Scientist: The target is 7,8-dihydro-8-oxoguanine triphosphatase from the Parcubacteria group: MIHGAGVIVVNKKGEVLMQHRDNKPTIFWPDHWCYPGGSTEANEDFELAARRELEEETGYIADTLYPLIEENYKRTDEEIVRRHIFWTIYDNKQEIKCNEGSEMKFLKLEELEGKKFIPGQKQLCHLAVEQAKAKNLQ

The starting binder is this nanobody: QVQLQESGGGLVQAGGSLRLSCAASGNERDLLLLGWYRQAPGKEREFVAAILPSGVPDYADSVKGRFTISRDNAKNTVYLQMNSLKPEDTAVYYCASMLGVYWGQGTQVTVSS

Predicted complex (target, then binder):
């Protein structure tokens, strides 16, 4: 069983923090955009993994992580993958670093068009922005 | 548990239309992002369309302008209006929630030339 966690950071302009992966033939998803995330470590719950990965990749320490998706899916008939995706609101204070990939930046939802994404991540970014807007109205 | 039940598939001539429906049930969080995928014989399952809770849609390039996704949040039902059908649209169409965390059983669409 493979366990992964990811975080969609949304700022007050409704933009999403995305990593541009290096364009190298030796990595998975070269030249694709993705939000921060990675595999859990031993005895690490998904929220801790999401926080750790976000900090490692960007230097950003999130306040509240809100759940967006909890899933189990088969990658093969014998392998189940569990993935938890969270979202959070950017504090507008901490510096965002690019510790992984060629670029780490906030993108407008319109800017996602025409870019290559790890499958499903574009749609989840749109959903996260809608959830953030709904929370601000409450 | 999420349940997704498709209906509306069938046989249609090229240029024709079909409307697929998917009745969804489950926790609200599990039904936020609804959509359709399809799988033709010998091919991998591919994305067709998805729709946000607000009603904002997204489409695969191959179906833009011909297919329209919509949803009725009160009935937890998602629809796919398929117009100007082509033989290459022949596939089993699957209702999905949350990008395929949950799937329906599928409904066959066959477009004859």
């Amino acid at each position: 069983m493979i366990h992964g966690a990811g975080v969609i950071v949304v700022n007050k302009k409704g933009e999403v923090l995305m990593q541009h992966r290096d364009n190298k033939p030796t990595i998975f998803w070269p030249d694709h955009w993705c939000y921060p995330g990675g595999s859990t470590e031993a005895n690490e719950d998904f929220e801790l993994a999401a926080r750790r990965e976000l900090e490692e990749e960007t230097g950003y320490i999130a306040d509240t992580l809100y759940p967006l998706i909890e899933e189990n899916y088969k990658r093969t008939d014998e392998e189940i993958v569990r993935r938890h995706i969270f979202w959070t609101i950017y504090d507008n204070k901490q510096e965002i670093k690019c510790n992984e990939g060629s670029e780490m930046k906030f993108l407008k939802l319109e800017e996602l068009e025409g870019k290559k994404f790890i499958p499903g991540q574009k749609q989840l970014c749109h959903l996260a922005v809608e959830q953030a807007k709904a929370k601000n109205l409450q | 548990q999420v349940q997704l039940q498709e209906s509306g598939g069938g046989l249609v001539q090229a240029g024709g239309s079909l409307r697929l429906s998917c009745a969804a049930s489950g926790n609200e969080r599990d039904l936020l992002l609804l959509g359709w995928y399809r799988q033709a014989p010998g091919k991998e399952r591919e994305f067709v369309a998805a729709i946000l809770p607000s009603g904002v849609p997204d489409y695969a390039d191959s179906v833009k302008g011909r297919f329209t996704i919509s949803r009725d949040n009160a009935k937890n039902t998602v629809y796919l209006q398929m117009n100007s059908l082509k033989p290459e649209d022949t596939a089993v169409y699957y209702c999905a929630s949350m990008l395929g965390v949950y799937w329906g059983q599928g409904t066959q669409v066959t477009v004859s030339s």

Where do they meet, numbering each chain sequentially rather than by an antibody scheme?

Colleague: The structures and binding effects are all computed, not measured, and may be mistaken. The nanobody covers a target helix carrying Q123, H126, L127 and E130, and a neighbouring strand carrying I69, E70 and E71. CDR2 lies on the helix, while CDR1 and CDR3 reach both.

Scientist: The starting design is our incumbent. Its L33 in CDR1 rests on target Q123, and V101 in CDR3 on target I69 and E71. Tell me whether the L33->G/V101->K mutant gains or loses affinity.

Colleague: It loses a great deal of predicted affinity, and has no reliable placement. Stripping one hydrophobic side chain and making another charged probably leaves too little packing.

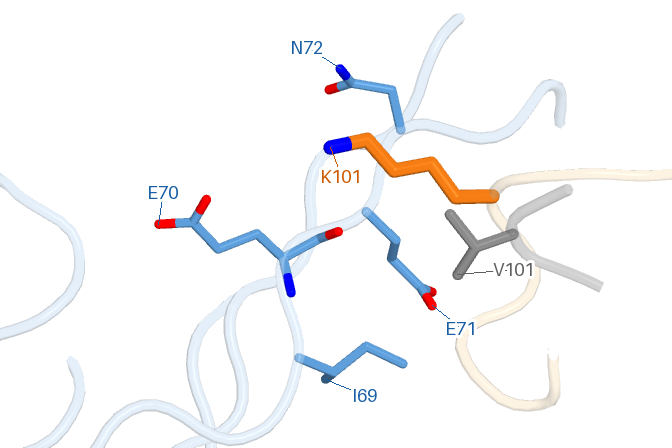
V101->K laid onto the incumbent's pose, with the old side chain gray, the new one orange and target I69, E70, E71 and N72 blue. Each close-up shows one of several predicted models, with close polar atoms joined by dashes; the description keeps to bonds found in a majority of the models.

Scientist: R29 in CDR1 forms a salt bridge with target E70, and D58 in CDR2 hydrogen-bonds to target Q123. Help me understand how R29->H/D58->Y affects recognition.

Colleague: Predicted recognition improves, making this the incumbent. H29 trades the salt bridge for packing against target L68 and a hydrogen bond to its backbone. Y58 lies against target Q123 and H126 and hydrogen-bonds to H126, which binder V56 now touches too. Both rings combine packing with polar bonding, so either could explain the gain.

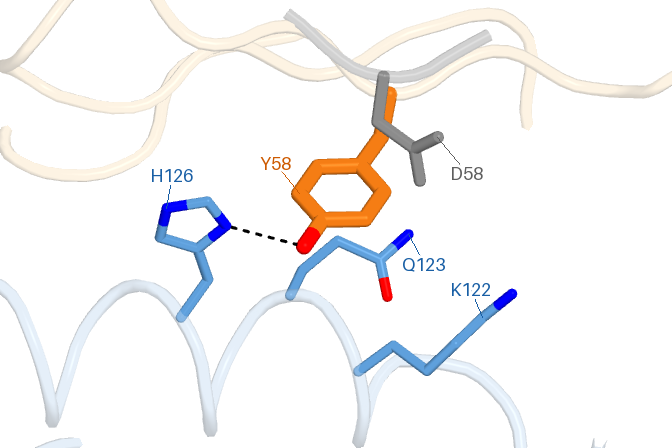
D58->Y beside target K122, Q123 and H126.

Scientist: H29 now holds target L68. In CDR2, L52 touches target H126, L127 and E130, and V56 touches H126. Does H29->R/L52->I/V56->S cost us anything?

Colleague: Yes, much of the predicted binding is lost. No dependable pose emerges, so contacts cannot tell us which replacement matters.

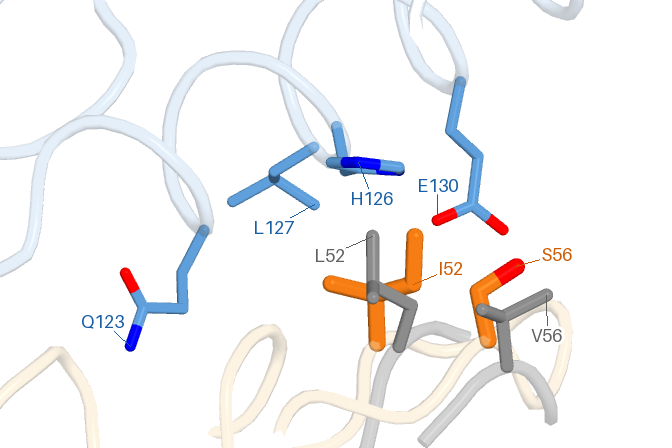
L52->I/V56->S beside target Q123, H126, L127 and E130.

Scientist: Leave L52 alone, changing only the residues on target L68 and H126. Explain briefly how H29->R/V56->S changes binding.

Colleague: It sharply erodes modelled binding. R29 keeps the hydrogen bond to the target's L68 backbone but not the packing, and S56 leaves target H126 and only grazes E130. Those two packing losses may be the reason.

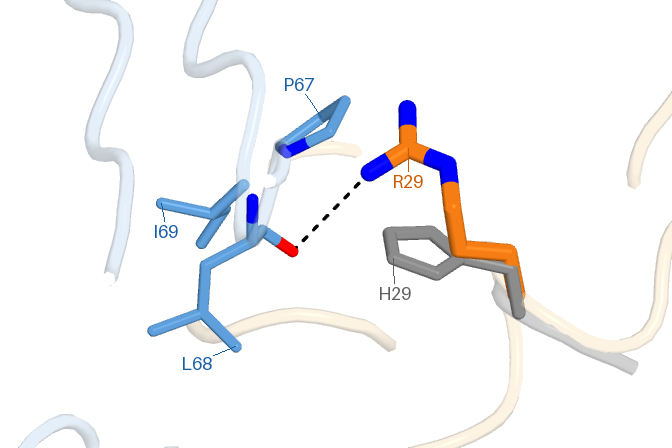
H29->R beside target P67, L68 and I69.

Scientist: Now keep H29 and change just the two CDR2 residues that share target H126. What would you expect L52->I/V56->S to do to binding strength?

Colleague: I would expect it to weaken greatly. I52 reaches target H126 and L127 but not E130, S56 finds no lasting partner, and binder P53 comes off target L127. CDR2 seems to hold the helix less fully.

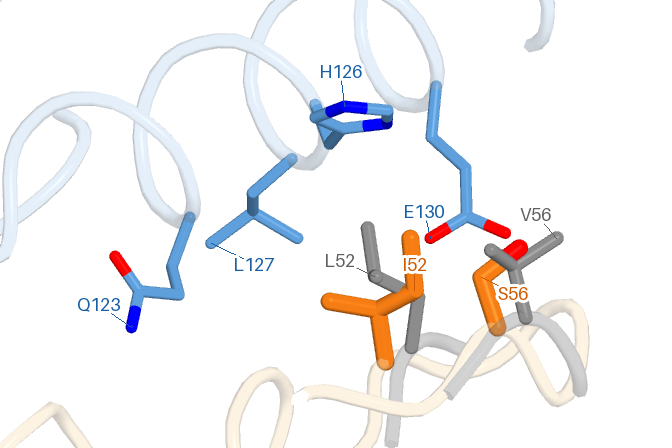
L52->I/V56->S with target Q123, H126, L127 and E130.

Scientist: The incumbent's P53 sits on target L127, and Y58 on target Q123 and H126. Does P53->R/Y58->D gain or lose affinity?

Colleague: Predicted affinity falls steeply, with no trustworthy pose. Putting a charge beside a leucine, giving up proline's rigidity or removing the tyrosine ring could each contribute.

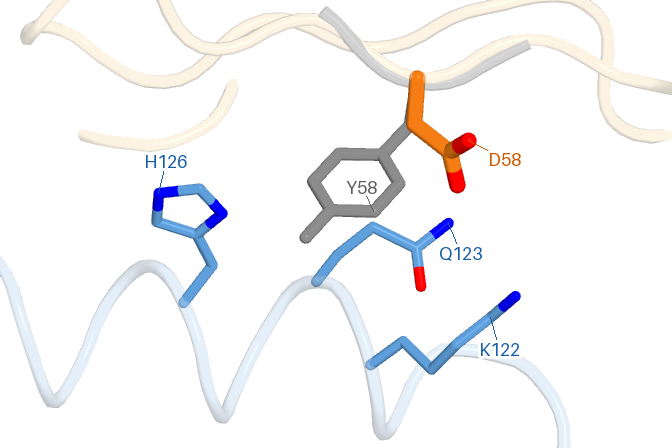
Y58->D laid onto the incumbent's pose, near target K122, Q123 and H126.

Scientist: Binder L52, V56 and Y58 all meet the target helix at H126. How does L52->I/V56->S/Y58->D affect recognition?

Colleague: Recognition is predicted to improve, and this becomes the incumbent. The pose shifts. I52 lies against target Q123, H126 and L127, while S56 hydrogen-bonds to Q123 through both backbone and side chain. D58 touches Q123 too and forms a salt bridge with target K122. Binder L33 gains target I69 and L124, and framework E44 pairs with target K74. Against that, binder P53 leaves L127 and S54 loses its backbone bond to E130.

Only Y58->D separates this from the poor L52->I/V56->S mutant, so it rescues that pair, although it does badly alongside P53->R. Perhaps the smaller, charged aspartate permits a pose in which serine can reach Q123.

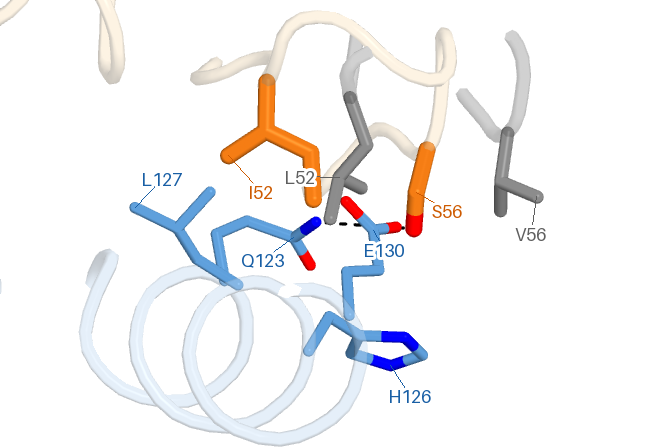
L52->I/V56->S near target Q123, H126, L127 and E130.

Scientist: In this pose, CDR3's L99 contacts target E71, G120 and L124, and V101 contacts target E70, E71 and R82. Is there any cost to L99->T/V101->Y?

Colleague: Yes, a large one in predicted binding, and the placement is uncertain. Threonine may fill leucine's space poorly, or tyrosine may be too bulky against the strand.

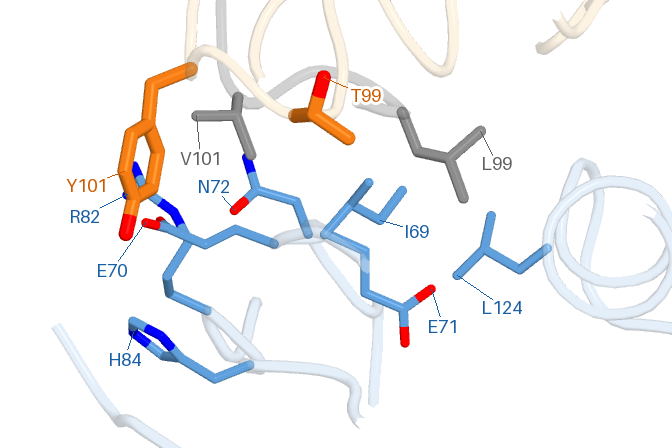
L99->T/V101->Y laid onto the incumbent's pose, near target E70, E71, R82 and L124.

Scientist: The backbone of binder G100 hydrogen-bonds to target N72, next to V101's patch on the strand. How does G100->Y/V101->I change binding?

Colleague: It erodes computed binding severely. Y100 leans on target N72 without that hydrogen bond, and I101 exchanges target R82 for N72. In the framework, E44 loses target K74 and F47 loses target G120. Extra bulk in CDR3 may disturb how the framework sits.

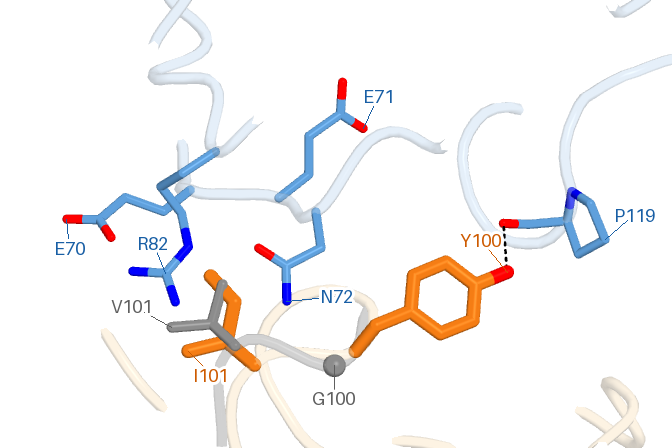
G100->Y/V101->I beside target E70, E71, N72 and R82.

Scientist: L32 in CDR1 touches target L127, S56 bonds to target Q123, and L99 sits among target E71, G120 and L124. What should L32->K/S56->G/L99->S do to binding strength, if anything?

Colleague: The prediction is far weaker binding, with no settled pose. Two leucines turn polar and a hydrogen-bonding hydroxyl disappears, plausibly loosening all three loops.

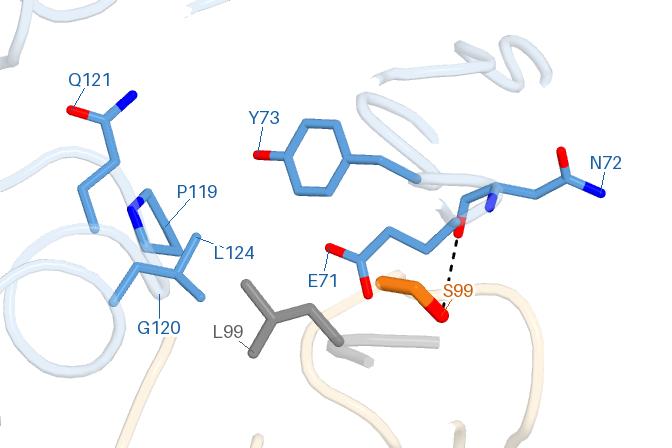
L99->S among target E71, N72, G120 and L124.

Scientist: Binder M98 lies on target I69 and E70, followed by L99 near target L124 and G100 bonded to target N72. Tell me whether M98->L/L99->M/G100->R gains or loses affinity.

Colleague: It loses heavily in predicted affinity and cannot be placed reliably. Swapping methionine and leucine preserves hydrophobicity but changes shape, and arginine may not fit where glycine does. Their effects cannot be separated here.

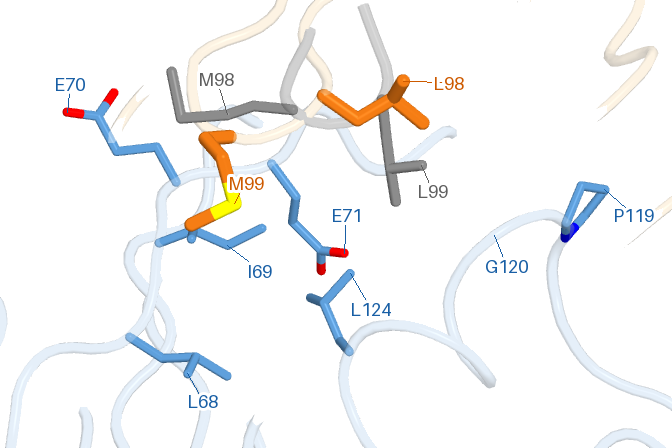
M98->L/L99->M laid onto the incumbent's pose, near target I69, E70, E71 and L124.

Scientist: S54 in CDR2 hydrogen-bonds to target E130, while L32 and G100 hold target L127 and N72 respectively. Help me understand the effect of L32->T/S54->L/G100->A on recognition.

Colleague: Modelled recognition suffers badly, leaving no clear pose. Leucine cannot replace serine's side-chain hydrogen bond, threonine offers less hydrophobic surface, and even alanine restricts a backbone more than glycine. Any of these might matter.

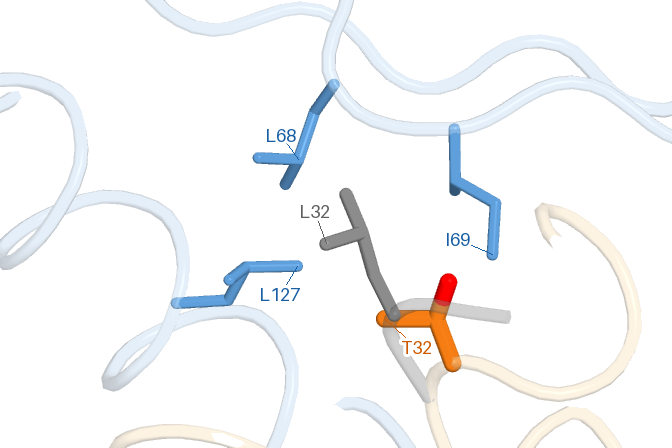
L32->T beside target L68, I69 and L127.

Scientist: Take the binder's leucine on target L127 and the one on target E71, G120 and L124. Does L32->V/L99->V cost us binding?

Colleague: Yes, the predicted loss is large. Both valines keep those partners, and V99 adds a backbone-to-backbone bond with target N72, one of several new contacts. However, binder H29 loses its bond to target L68, L33 leaves target L124 for Q123, and F47 leaves target G120. Shorter side chains may keep their contacts at their neighbours' expense, though this mixed picture does not fully explain the drop.

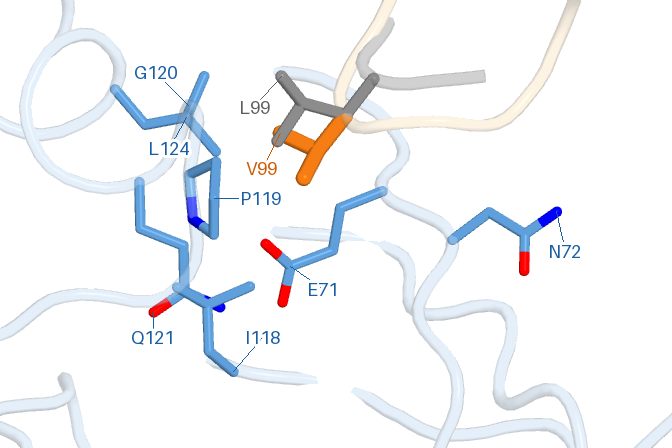
L99->V among target E71, N72, G120 and L124.

Scientist: A50 in CDR2 only brushes target Q123, with L32 still on target L127 and G100 on target N72. Explain how L32->W/A50->T/G100->R changes binding.

Colleague: It erodes predicted binding greatly, and no convincing arrangement appears. All three residues grow, so crowding is a reasonable guess.

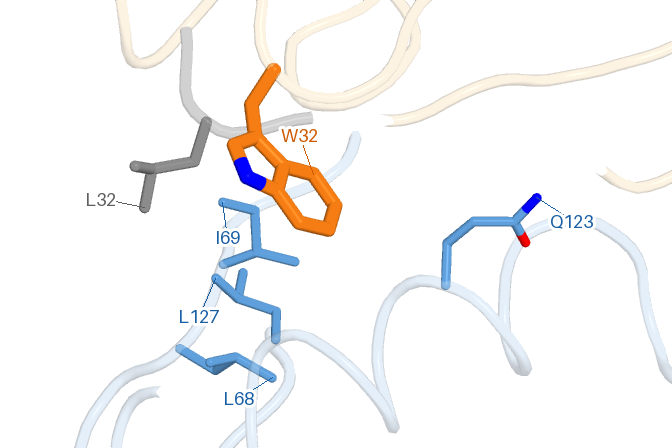
L32->W beside target L68, I69, Q123 and L127.

Scientist: Binder I52 spans target Q123, H126 and L127, while P57, also in CDR2, hardly reaches Q123. What would you expect from I52->L/P57->A?

Colleague: Much weaker binding is expected. L52 misses target L127, A57 bonds through its backbone to target Q123, and the pose moves. Framework E44 and R45 meet target R75, but H29 loses its bond to target L68, and L33 leaves target I69 and L124 for Q123. Isoleucine's shape, proline's stiffness or both may maintain the incumbent's orientation.

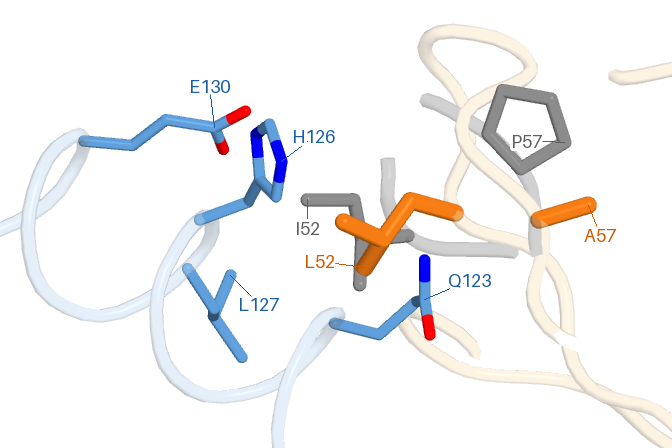
I52->L/P57->A beside target Q123, H126, L127 and E130.

Scientist: Pair that proline, skimming target Q123, with the valine on target E70, E71 and R82. Does P57->I/V101->Y gain or lose affinity?

Colleague: It loses a lot of computed affinity. I57 gains a backbone bond to target Q123 and S56 engages target H126, but Y101 retains only target E70. Binder L33, E44 and F47 lose target I69, K74 and G120 respectively. More contact with the helix apparently cannot offset losses across the rest of the site.

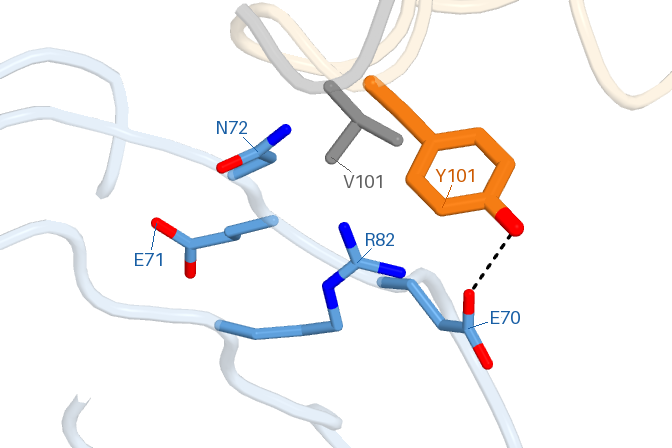
V101->Y beside target E70, E71, N72 and R82.

Scientist: Binder S56 bonds to target Q123, P57 grazes it, and V101 rests by target E70 and E71. How does S56->T/P57->N/V101->D affect recognition?

Colleague: Predicted recognition suffers greatly, with no secure placement. Aspartate may be repelled by the two glutamates, although the CDR2 replacements could also contribute.

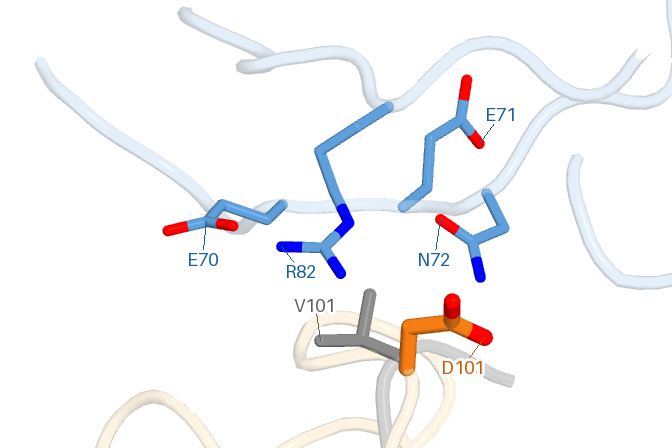
V101->D laid onto the incumbent's pose, near target E70, E71, N72 and R82.

Scientist: Which design is best overall?

Colleague: The incumbent from L52->I/V56->S/Y58->D, whose predicted binding is far better than the starting design's. Position 58 is back to aspartate, so the net change is R29->H/L52->I/V56->S.

Its sequence is: QVQLQESGGGLVQAGGSLRLSCAASGNEHDLLLLGWYRQAPGKEREFVAAIIPSGSPDYADSVKGRFTISRDNAKNTVYLQMNSLKPEDTAVYYCASMLGVYWGQGTQVTVSS

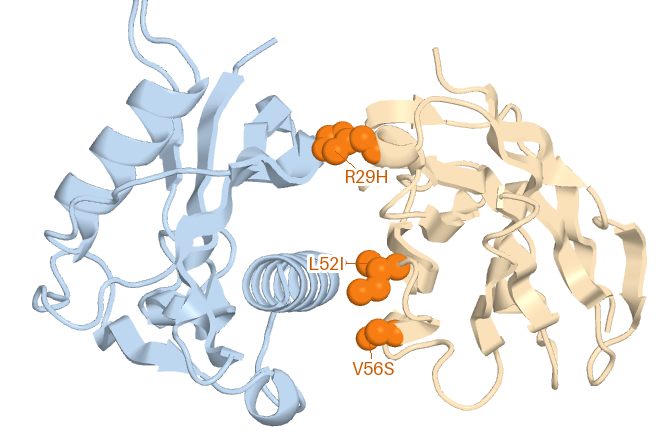
The whole final complex, with the target pale blue, the binder pale orange and side chains that differ from the start as orange spheres.

Scientist: What does this target want from a binder?

Colleague: The predictions favor holding the helix and strand together through medium-sized hydrophobic side chains. Binder L32, L33, I52, M98 and L99 cover target I69, L124 and L127 between them. Polar partners line the helix: S56 for target Q123, S54 for target E130 and an acidic D58 for target K122. The strand takes H29 at target L68, G100's backbone at target N72, and a compact V101 at target E70, E71 and R82. The framework contributes an acid, E44, for target K74 and an aromatic ring, F47, for target P119 and G120.

They disfavor mutants that shrink those leucines or make them polar, enlarge positions 100 and 101, put a charge at 101, or replace P57. Those replacements all come in combinations, so individual blame is uncertain. They also favor choosing binder positions 52, 56 and 58 together: isoleucine and serine do poorly with tyrosine at 58, yet give the best predicted binding with aspartate there.